Biochemist: The target is a DUF1883 domain-containing protein: MSNFIHSREFLSAGDIVIVECDHQCNVRVMDDANFQDYRRGGQHRYYGGFYQRLPARIAIPHDGYWNTTIDLGGGRANIRYNIGYLKNRAA

The starting antibody Fv, numbered sequentially along each chain, is: VH: EVQLVESGGGLVQPGGSLRLSCAASGFTYDNYWTHWVRQAPGKGLEWVAKIDTYNGNTYYADSVKGRFTISADTSKNTAYLQMNSLRAEDTAVYYCSRRVNGQNYYSELYWGQGTLVTVSS VL: DIQMTQSPSSLSASVGDRVTITCRASQDIYSFLAWYQQKPGKAPKLLIYSADNLQSGVPSRFSGSRSGTDFTLTISSLQPEDFATYYCQQDTLFRPWTFGQGTKVEIK

Predicted starting complex, target first:
């Protein structure tokens, strides 16, 4: 029953999640534990929020697996989007 | 497995028309873009047109605007490119490509093998 | 529209060489850039998406990187099957696809 878009990625401190979307939306970045709380509709902690202006840019505070979600506040799932990661790690 | 097969290419005189088809098999998504991309002999890739199969919106390169029409018939899992008022510079291999929306990126990008259009007197 | 300037237009290399190909976007495209390989008579094959993500089934000798609007495709040790033409492509949400002009990698 989840009306959200989700991507999980290993990211390092200082990496940036970037989101393009054709509608204003909520963009949240959270660890695995908070993502499970998000899925259950519970209280959770995240970076980001509601974006009227896109792209959204969200900085990663420490290394780990991070979950990016896009939702319209219980609305539609038929939006056009790109989720990308700006990684500054050397090759 | 997913396959895209283009057809309808051939030899046509300037000012003529052709209709290209892109038939998909094994493709079950209902929210995706279909693109047409062409490549003139010995040249690079050039985007031509796209259609959003969910909302029906269409977009065209300036070089083909007013002459080409992209369309889709989802009941036949097929997209079309109607090409009118053809010119010599339209000579190319025409590829179709599908990019699924709302899924994991790029793991759901597909290309056909192309169909040759030759515009020559 | 966003122009993609790709260099070099061609290069000659030997099996085992490290090869780099660069692409510059005329505007910020964030990480939304793909790299394709194309062999004569074949459709383009996706190698790298979102600047640095390796497509499934593509050998690990291929890698991508980004610095601002400059993007690099690297082949760490060139193999006989890698002689082909390579294209970059921007894939931002709101702009039509645009491709670099291509880089032909030839046997030395």
């Amino acid at each position: 029953m989840s009306n959200f878009i989700h991507s999980r990625e290993f990211l390092s401190a200082g990496d940036i999640v970037i989101v393009e979307c054709d509608h204003q939306c909520n963009v949240r970045v959270m660890d695995d534990a908070n993502f499970q709380d998000y899925r259950r509709g519970g209280q959770h902690r995240y970076y980001g929020g509601f974006y009227q202006r896109l792209p959204a840019r969200i900085a990663i505070p420490h290394d780990g697996y991070w979950n990016t979600t896009i939702d319209l506040g219980g609305g539609r799932a038929n939006i056009r989007y790109n989720i990308g990661y700006l990684k500054n790690r050397a090759a | 497995e997913v396959q895209l097969v283009e057809s309808g290419g051939g030899l046509v005189q300037p000012g003529g028309s052709l209709r290209l088809s892109c038939a998909a098999s094994g493709f079950t998504y209902d929210n995706y873009w279909t693109h047409w991309v062409r490549q003139a002999p010995g040249k690079g890739l050039e985007w031509v047109a796209k259609i959003d199969t969910y909302n029906g919106n269409t977009y065209y390169a300036d070089s083909v605007k007013g002459r080409f029409t992209i369309s889709a018939d989802t009941s036949k899992n097929t997209a079309y490119l109607q090409m009118n008022s053809l010119r010599a510079e339209d000579t190319a291999v025409y590829y179709c490509s599908r990019r699924v929306n709302g899924q994991n990126y790029y793991s759901e990008l597909y290309w056909g093998q192309g169909t040759l259009v030759t515009v020559s007197s | 529209d966003i122009q993609m300037t790709q260099s070099p237009s061609s290069l000659s290399a030997s099996v085992g060489d490290r090869v780099t190909i660069t692409c510059r976007a005329s505007q910020d495209i964030y990480s939304f850039l793909a790299w394709y390989q194309q062999k004569p008579g074949k459709a383009p094959k996706l190698l790298i998406y979102s600047a640095d993500n390796l497509q499934s089934g593509v050998p690990s000798r291929f890698s991508g990187s980004r610095s601002g609007t400059d993007f690099t495709l690297t082949i760490s040790s060139l193999q006989p099957e890698d002689f082909a033409t390579y294209y970059c492509q921007q894939d931002t949400l709101f702009r039509p696809w645009t491709f670099g002009q291509g880089t032909k990698v030839e046997i030395k």

Structural biologist: Every structure here, and every gain, loss or lack of change in binding, is a computed estimate rather than a measurement.

Biochemist: The first step is VL F32K + T92Y. Phe32 in CDR-L1 lies against the target's Glu20, Asn82, Ile83 and Gly84, while Thr92 in CDR-L3 grazes Glu20 and Asn82. Good or bad for binding?

Structural biologist: Very bad, by the prediction, and no reliable complex emerges. A flexible, charged lysine may replace a flat ring poorly, or tyrosine may crowd its neighbours.

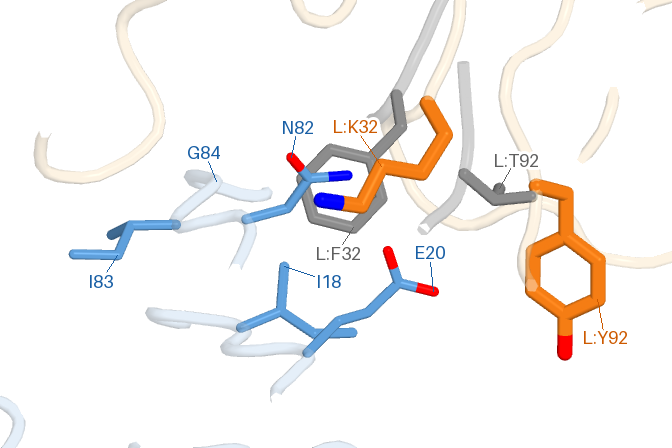
VL F32K + T92Y overlaid on the earlier pose near Glu20 and Asn82, with old side chains gray, new ones orange and target residues blue. The close-ups each come from a single predicted structure, whose polar contacts are dashed; the text goes by what most predictions agree on, which may be fewer bonds.

Biochemist: Is VH Q103Y + VL T92N bad news? Gln103 in CDR-H3 hydrogen-bonds through its backbone to target Tyr81, and Thr92 makes only those light touches.

Structural biologist: Yes, predicted binding falls sharply, and the pose becomes uncertain. A backbone bond needs no particular side chain, so a changed loop shape may be responsible.

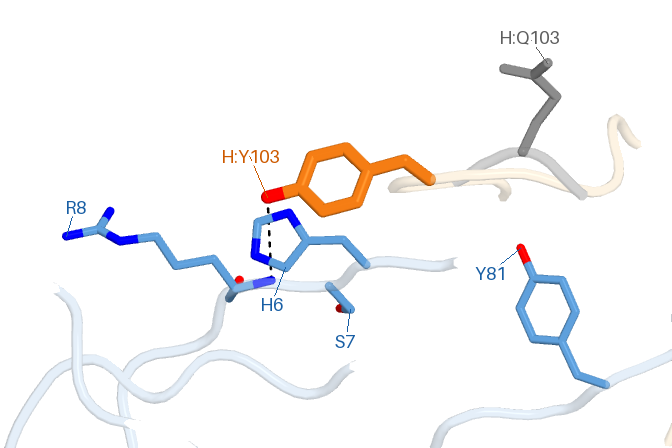
VH Q103Y with target His6, Ser7, Arg8 and Tyr81.

Biochemist: VL Leu93 nestles against target Glu20, Cys21, Arg80 and Tyr81, its backbone bonding to Glu20. Does L93F make the antibody stick better?

Structural biologist: No, modelled binding is much worse, with no dependable pose. This mutation stands alone, so I infer that the spot fits leucine's branched shape too closely to accept a rigid ring.

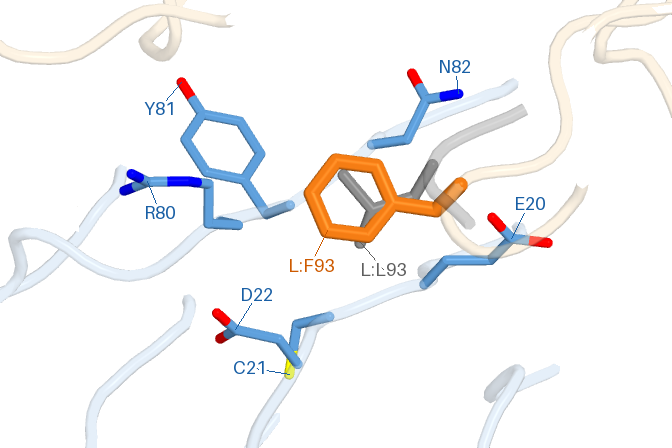
VL L93F among target Glu20, Cys21, Arg80 and Tyr81.

Biochemist: Should VH Y106K go into affinity maturation? Tyr106, in CDR-H3, has no lasting contact with the target.

Structural biologist: Yes, it is predicted to boost binding and enters the working design. Lysine makes no lasting contact either, but VL Ser31 gains a hydrogen bond to the target's Tyr85 backbone, and VL Asp52 a salt bridge to Lys87. The effect seems indirect, perhaps a shift in how the antibody sits.

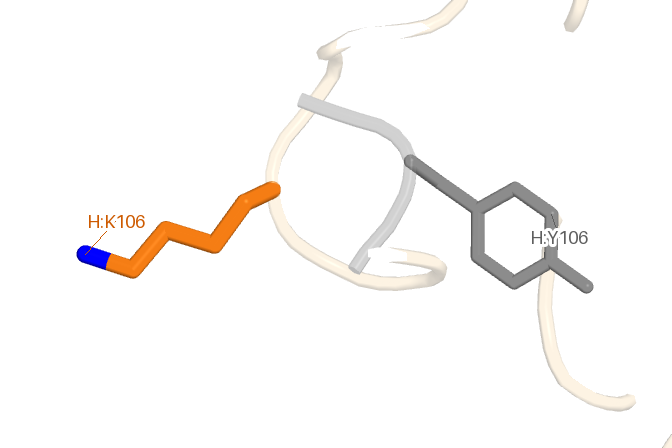
VH Y106K, with the old binder overlaid on the new pose and no target residue close enough to draw.

Biochemist: I'm thinking about VH Y105I + VL Y30K. Tyr105 skims target His6, Ser7 and Arg8, and Tyr30 rests on Ile18 and Pro55. Worth it?

Structural biologist: Probably not; a steep fall is predicted, and the antibody cannot be placed reliably. Ile18 and Pro55 form a nonpolar patch that plausibly prefers a ring to lysine, though losing Tyr105 could matter too.

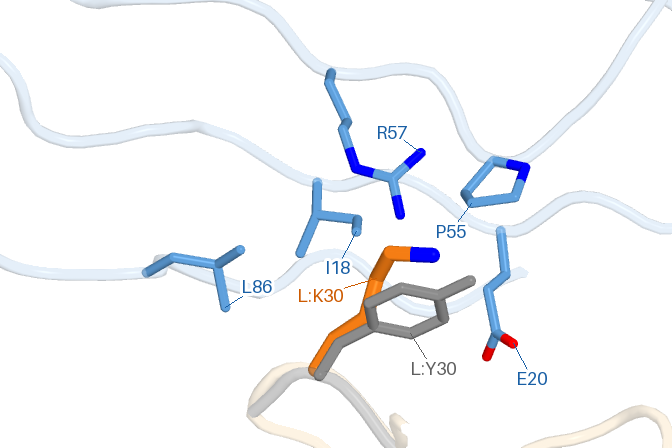
VL Y30K overlaid on the earlier pose near target Ile18 and Pro55.

Biochemist: VL Tyr30 covers that patch, Ser31 bonds to the target's Tyr85 backbone, and Asp91 uses its own backbone to bond to Asn82. Good or bad: VL Y30H + S31R + D91E?

Structural biologist: Bad, with a large computed loss and no convincing complex. Histidine offers less nonpolar surface, while arginine and glutamate need more room than the residues they replace. Any of these could contribute.

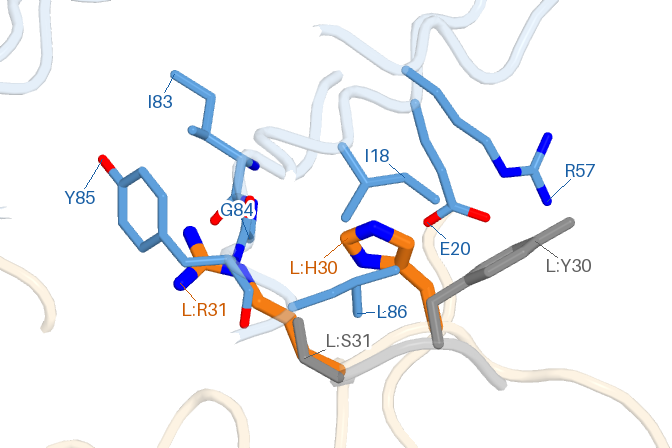
VL Y30H + S31R overlaid on the earlier pose near target Ile18, Gly84 and Tyr85.

Biochemist: VH Tyr54 in CDR-H2 touches and hydrogen-bonds to target Asn78. VL Phe32 and Leu93 flank Glu20, with Phe32 now reaching Ile18 too. Is VH Y54P + VL F32Y + L93D bad news?

Structural biologist: Yes, predicted binding is far weaker, and the pose is unresolved. Aspartate would bring negative charge beside Glu20, proline restricts the backbone, and tyrosine adds a hydroxyl to a packed surface. I cannot separate their effects.

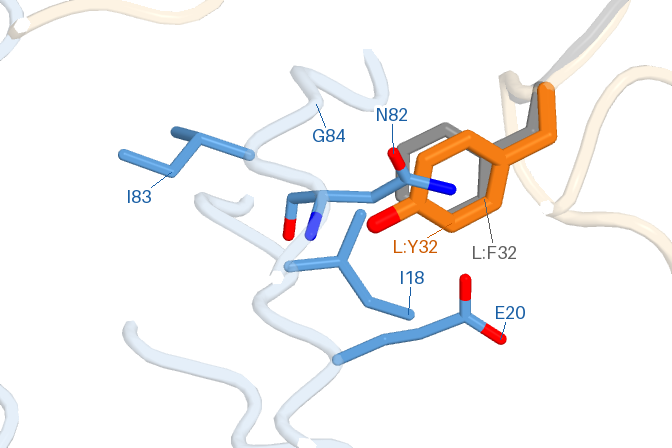
VL F32Y overlaid on the earlier pose near target Ile18, Glu20 and Asn82.

Biochemist: Does VH N101Q + VL S31D improve the grip? Asn101 leans on target Arg80 and bonds to the Ile79 backbone, and Ser31 bonds to the Tyr85 backbone.

Structural biologist: Yes, modelled binding improves, and both join the working design. Gln101 keeps the old contacts, adds a bond to Tyr81's backbone and lies against that residue. Asp31 keeps its bond and meets Gly84. VH Tyr105 also gains contact with target Tyr81, and VL Tyr30 with Leu86. Glutamine's longer reach may help, but the credit belongs to the pair.

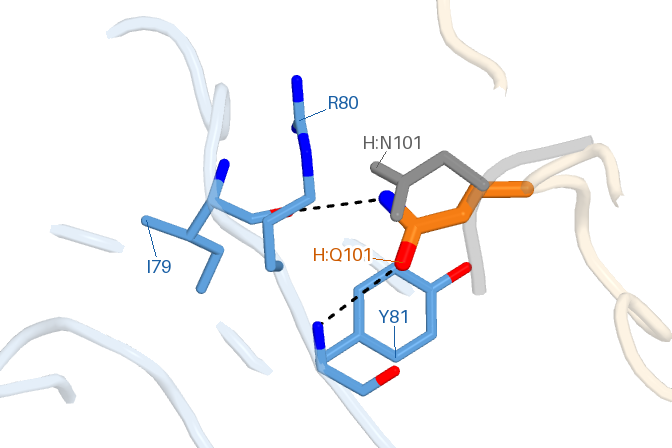
VH N101Q with target Ile79, Arg80 and Tyr81.

Biochemist: VH Asp52 forms a salt bridge with target Arg80. VH Tyr105 now lies along Tyr81 and Asn82, bonding to Asn82 and the Ile83 backbone. VL Leu93 still sits by Glu20 and Cys21. Should VH D52F + Y105F + VL L93M go forward?

Structural biologist: No, they severely undermine predicted binding and leave no trustworthy pose. Removing both a charge partner and a hydroxyl could be costly, and methionine may not reproduce leucine's fit.

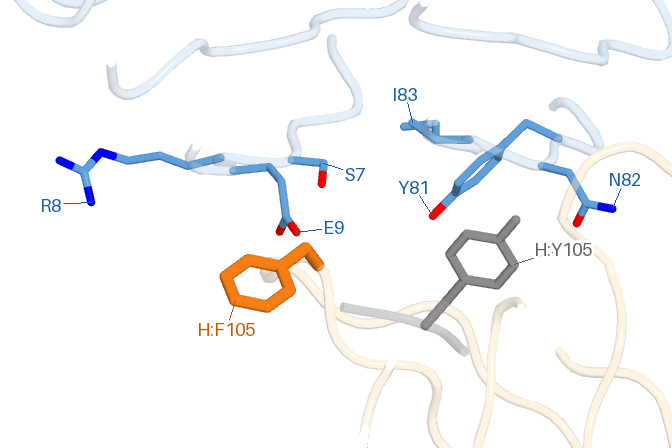
VH Y105F overlaid on the earlier pose near target Tyr81, Asn82 and Ile83.

Biochemist: What about VH W33Y + R99Y + Y105F? Trp33 in CDR-H1 presses on target Arg80, while Arg99 and Tyr105 both hydrogen-bond to Asn82. Worth it?

Structural biologist: Probably not; binding is expected to drop a long way, and no firm placement is found. Disturbing those polar partners of Asn82 together is a plausible cause.

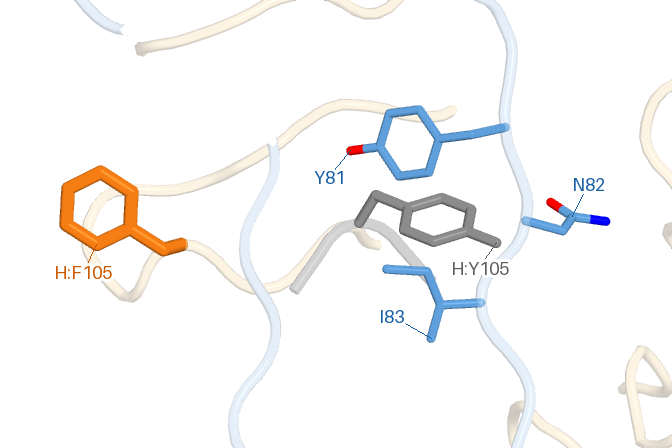
VH Y105F overlaid on the earlier pose beside target Asn82 and its neighbours Tyr81 and Ile83.

Biochemist: Good or bad: VH W33Y + L109I? Trp33 contacts target Arg80, and Leu109 in CDR-H3 has no stable target partner.

Structural biologist: Neither, by the prediction, so the working design stays. Tyr33 still meets Arg80 and Ile109 stays clear, though VL Asp52 loses its bridge to Lys87. Either ring seems to serve, which points to the other mutations in the previous step.

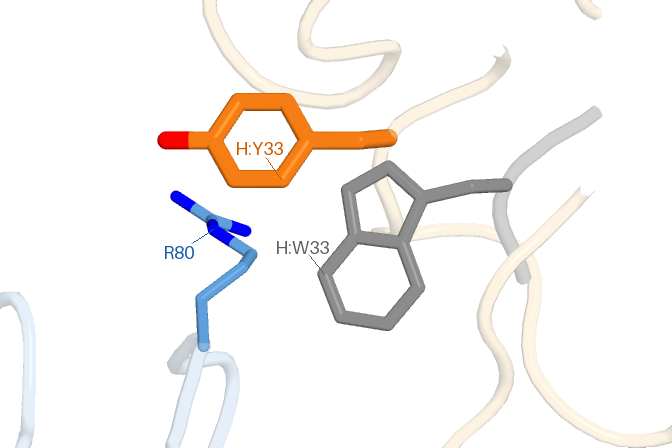
VH W33Y against target Arg80.

Biochemist: Is VH D52A + VL T92R bad news? Asp52 pairs with target Arg80, while Thr92 only brushes Glu20 and Asn82.

Structural biologist: Yes, the predicted loss is large. Arg92 gains a salt bridge to Glu20, and VL Phe94 reaches Cys21, but Ala52 lets go of Arg80. The contacts of VH Tyr105 with Tyr81, VL Tyr30 with Pro55 and VL Asp52 with Lys87 also disappear. A new charge pair apparently cannot offset all that.

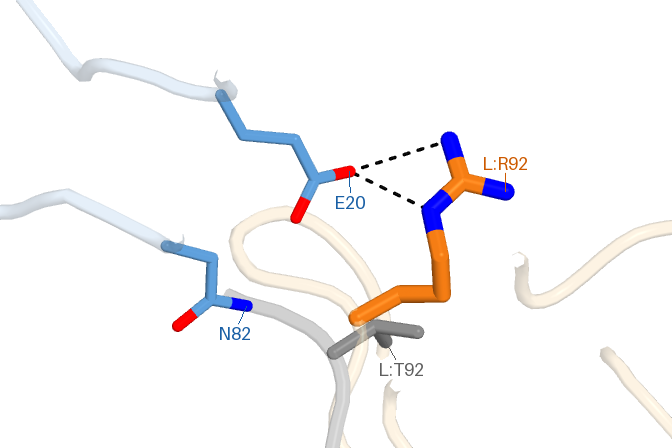
VL T92R with target Glu20 and Asn82.

Biochemist: Does VH Q101N + VL F32Y tighten binding? Gln101 engages target Ile79 through Tyr81, and Phe32 covers Ile18, Glu20 and Asn82 through Gly84.

Structural biologist: No, computed binding is much worse, without a credible pose. Earlier designs dock with Asn101, so I suspect Tyr32's hydroxyl, although it is never tested alone.

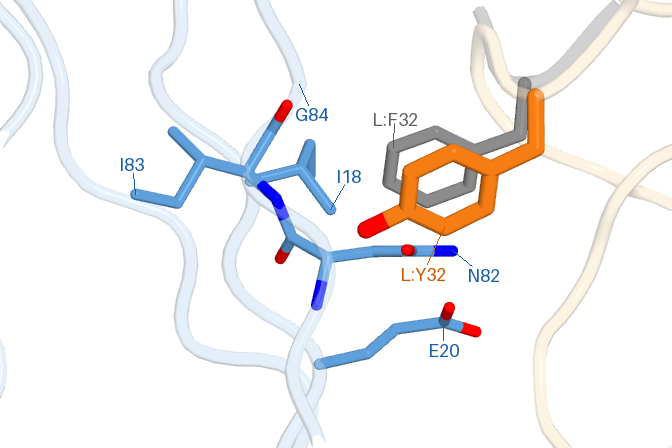
VL F32Y overlaid on the earlier pose near target Glu20, Asn82, Ile83 and Gly84.

Biochemist: VH Asn31 hydrogen-bonds to target Arg80. Tyr54 bonds to Asn78 and touches both residues, and Lys106 grazes Asn82. Should VH N31E + Y54Q + K106N be included?

Structural biologist: No, predicted binding declines. Glu31 touches Asn78 rather than pairing with Arg80, Gln54 holds only Asn78, and Asn106 has no steady partner. VH Tyr32 gains a backbone bond to Arg80, but VH Asp52 and Tyr105 lose packing on Arg80 and Tyr81, respectively. A looser hold there may explain it, as may losing the helpful lysine.

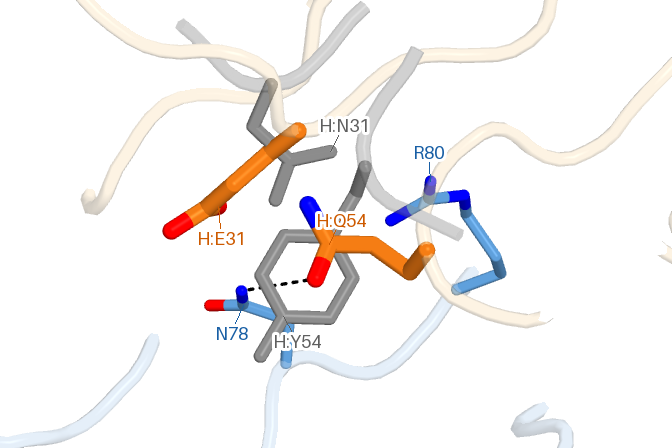
VH Y54Q + N31E with target Asn78 and Arg80.

Biochemist: I'm considering VH Y54Q + Q103N + L109I. Tyr54 meets target Asn78 and Arg80, Gln103 now bonds to His6, and Leu109 stays off the target. Worth it?

Structural biologist: Probably, yes. A gain is predicted, and all three enter the working design. Gln54 preserves tyrosine's contacts, Asn103 bonds backbone to backbone with His6, and Ile109 remains clear. VH Asp52 loses packing on Arg80, and VL Phe32 on Ile18. These contacts don't explain the gain, but Gln54 is evidently tolerated in this company.

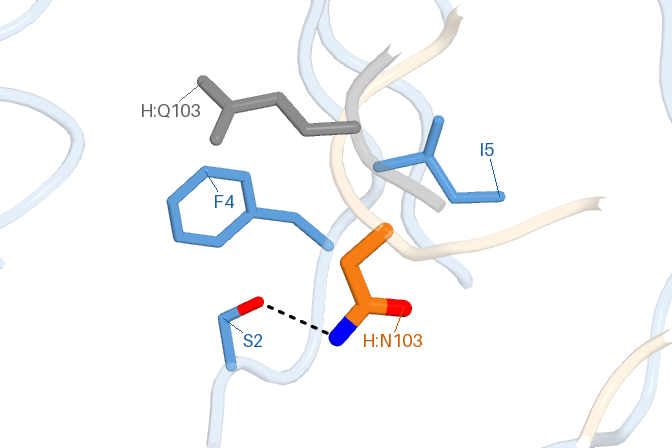
VH Q103N near target Ser2, Phe4 and Ile5, with the old binder overlaid on the new pose.

Biochemist: Good or bad: VH W33Y + N103G + S107G? Trp33 rests on target Arg80, Asn103 has that His6 bond, and Ser107 makes no persistent contact.

Structural biologist: Good, by the prediction, and all are kept. Tyr33 stays on Arg80, and neither glycine holds the target. VH Arg99 now lies against Asn82, and Gln101 adds backbone-mediated bonds with Tyr81 and Ile83. Meanwhile VH Gly102 loses its Tyr81 bond, and Tyr105 its Ser7 contact and Ile83 bond. The glycines may let CDR-H3 settle differently, though no mutation is isolated.

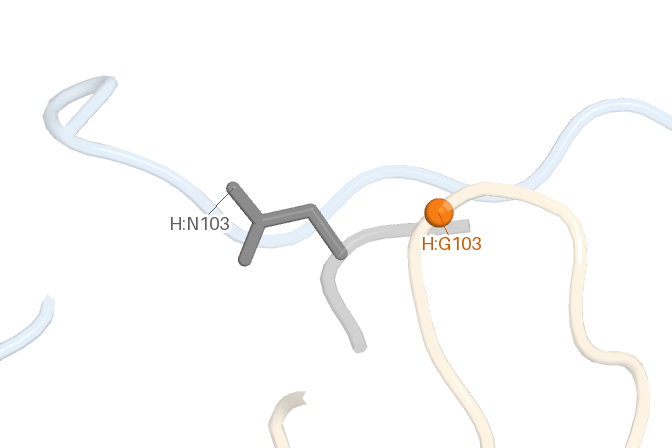
VH N103G, with the old binder overlaid on the new pose and no target residue close enough to draw.

Biochemist: Which design is best overall?

Structural biologist: This last one, with a confidently modelled interface and far better predicted binding than the start. It carries VH W33Y + Y54Q + N101Q + Q103G + Y106K + S107G + L109I and VL S31D: VH: EVQLVESGGGLVQPGGSLRLSCAASGFTYDNYYTHWVRQAPGKGLEWVAKIDTQNGNTYYADSVKGRFTISADTSKNTAYLQMNSLRAEDTAVYYCSRRVQGGNYKGEIYWGQGTLVTVSS VL: DIQMTQSPSSLSASVGDRVTITCRASQDIYDFLAWYQQKPGKAPKLLIYSADNLQSGVPSRFSGSRSGTDFTLTISSLQPEDFATYYCQQDTLFRPWTFGQGTKVEIK

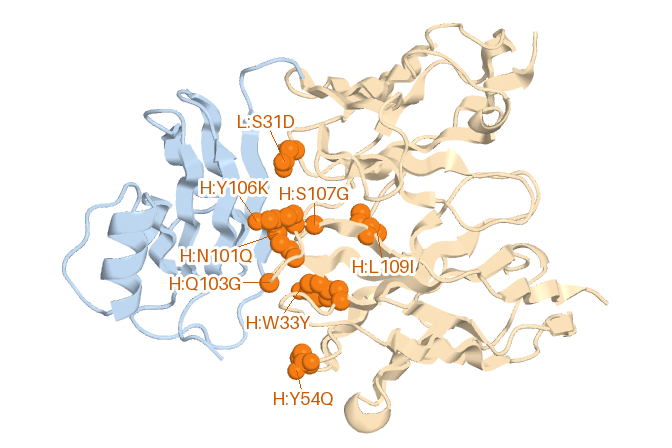
The final complex, with the target pale blue, the binder pale orange and side chains that differ from the start as orange spheres.

Biochemist: So what does this target want from a binder?

Structural biologist: The predictions favor covering its stretch from Arg80 to Lys87 and the strand bearing Ile18 and Glu20. In VL, that means tyrosine at 30 over Ile18 and Pro55, phenylalanine at 32, aspartate at 31 against Gly84 and Tyr85, and leucine at 93, with the backbones of 91 and 93 bonding to Asn82 and Glu20. In VH, they favor a ring at 33 and aspartate at 52 for Arg80, arginine at 99 for Asn82, glutamine at 101 for Tyr81 and Ile83, and flexible glycines in CDR-H3.

Charge pairs complete the final model: VH Asp30 with target Arg76, VH Lys106 with Glu9, VL Asp28 with Arg57 and VL Asp52 with Lys87.

The clearest thing to avoid is phenylalanine at VL 93. Replacing VL Tyr30, Phe32 or Thr92, or VH Asp52, Arg99 or Tyr105, also looks risky, though that evidence comes only from combined mutations. The predicted gains come with that core left intact and the residues around it adjusted, mostly in CDR-H3.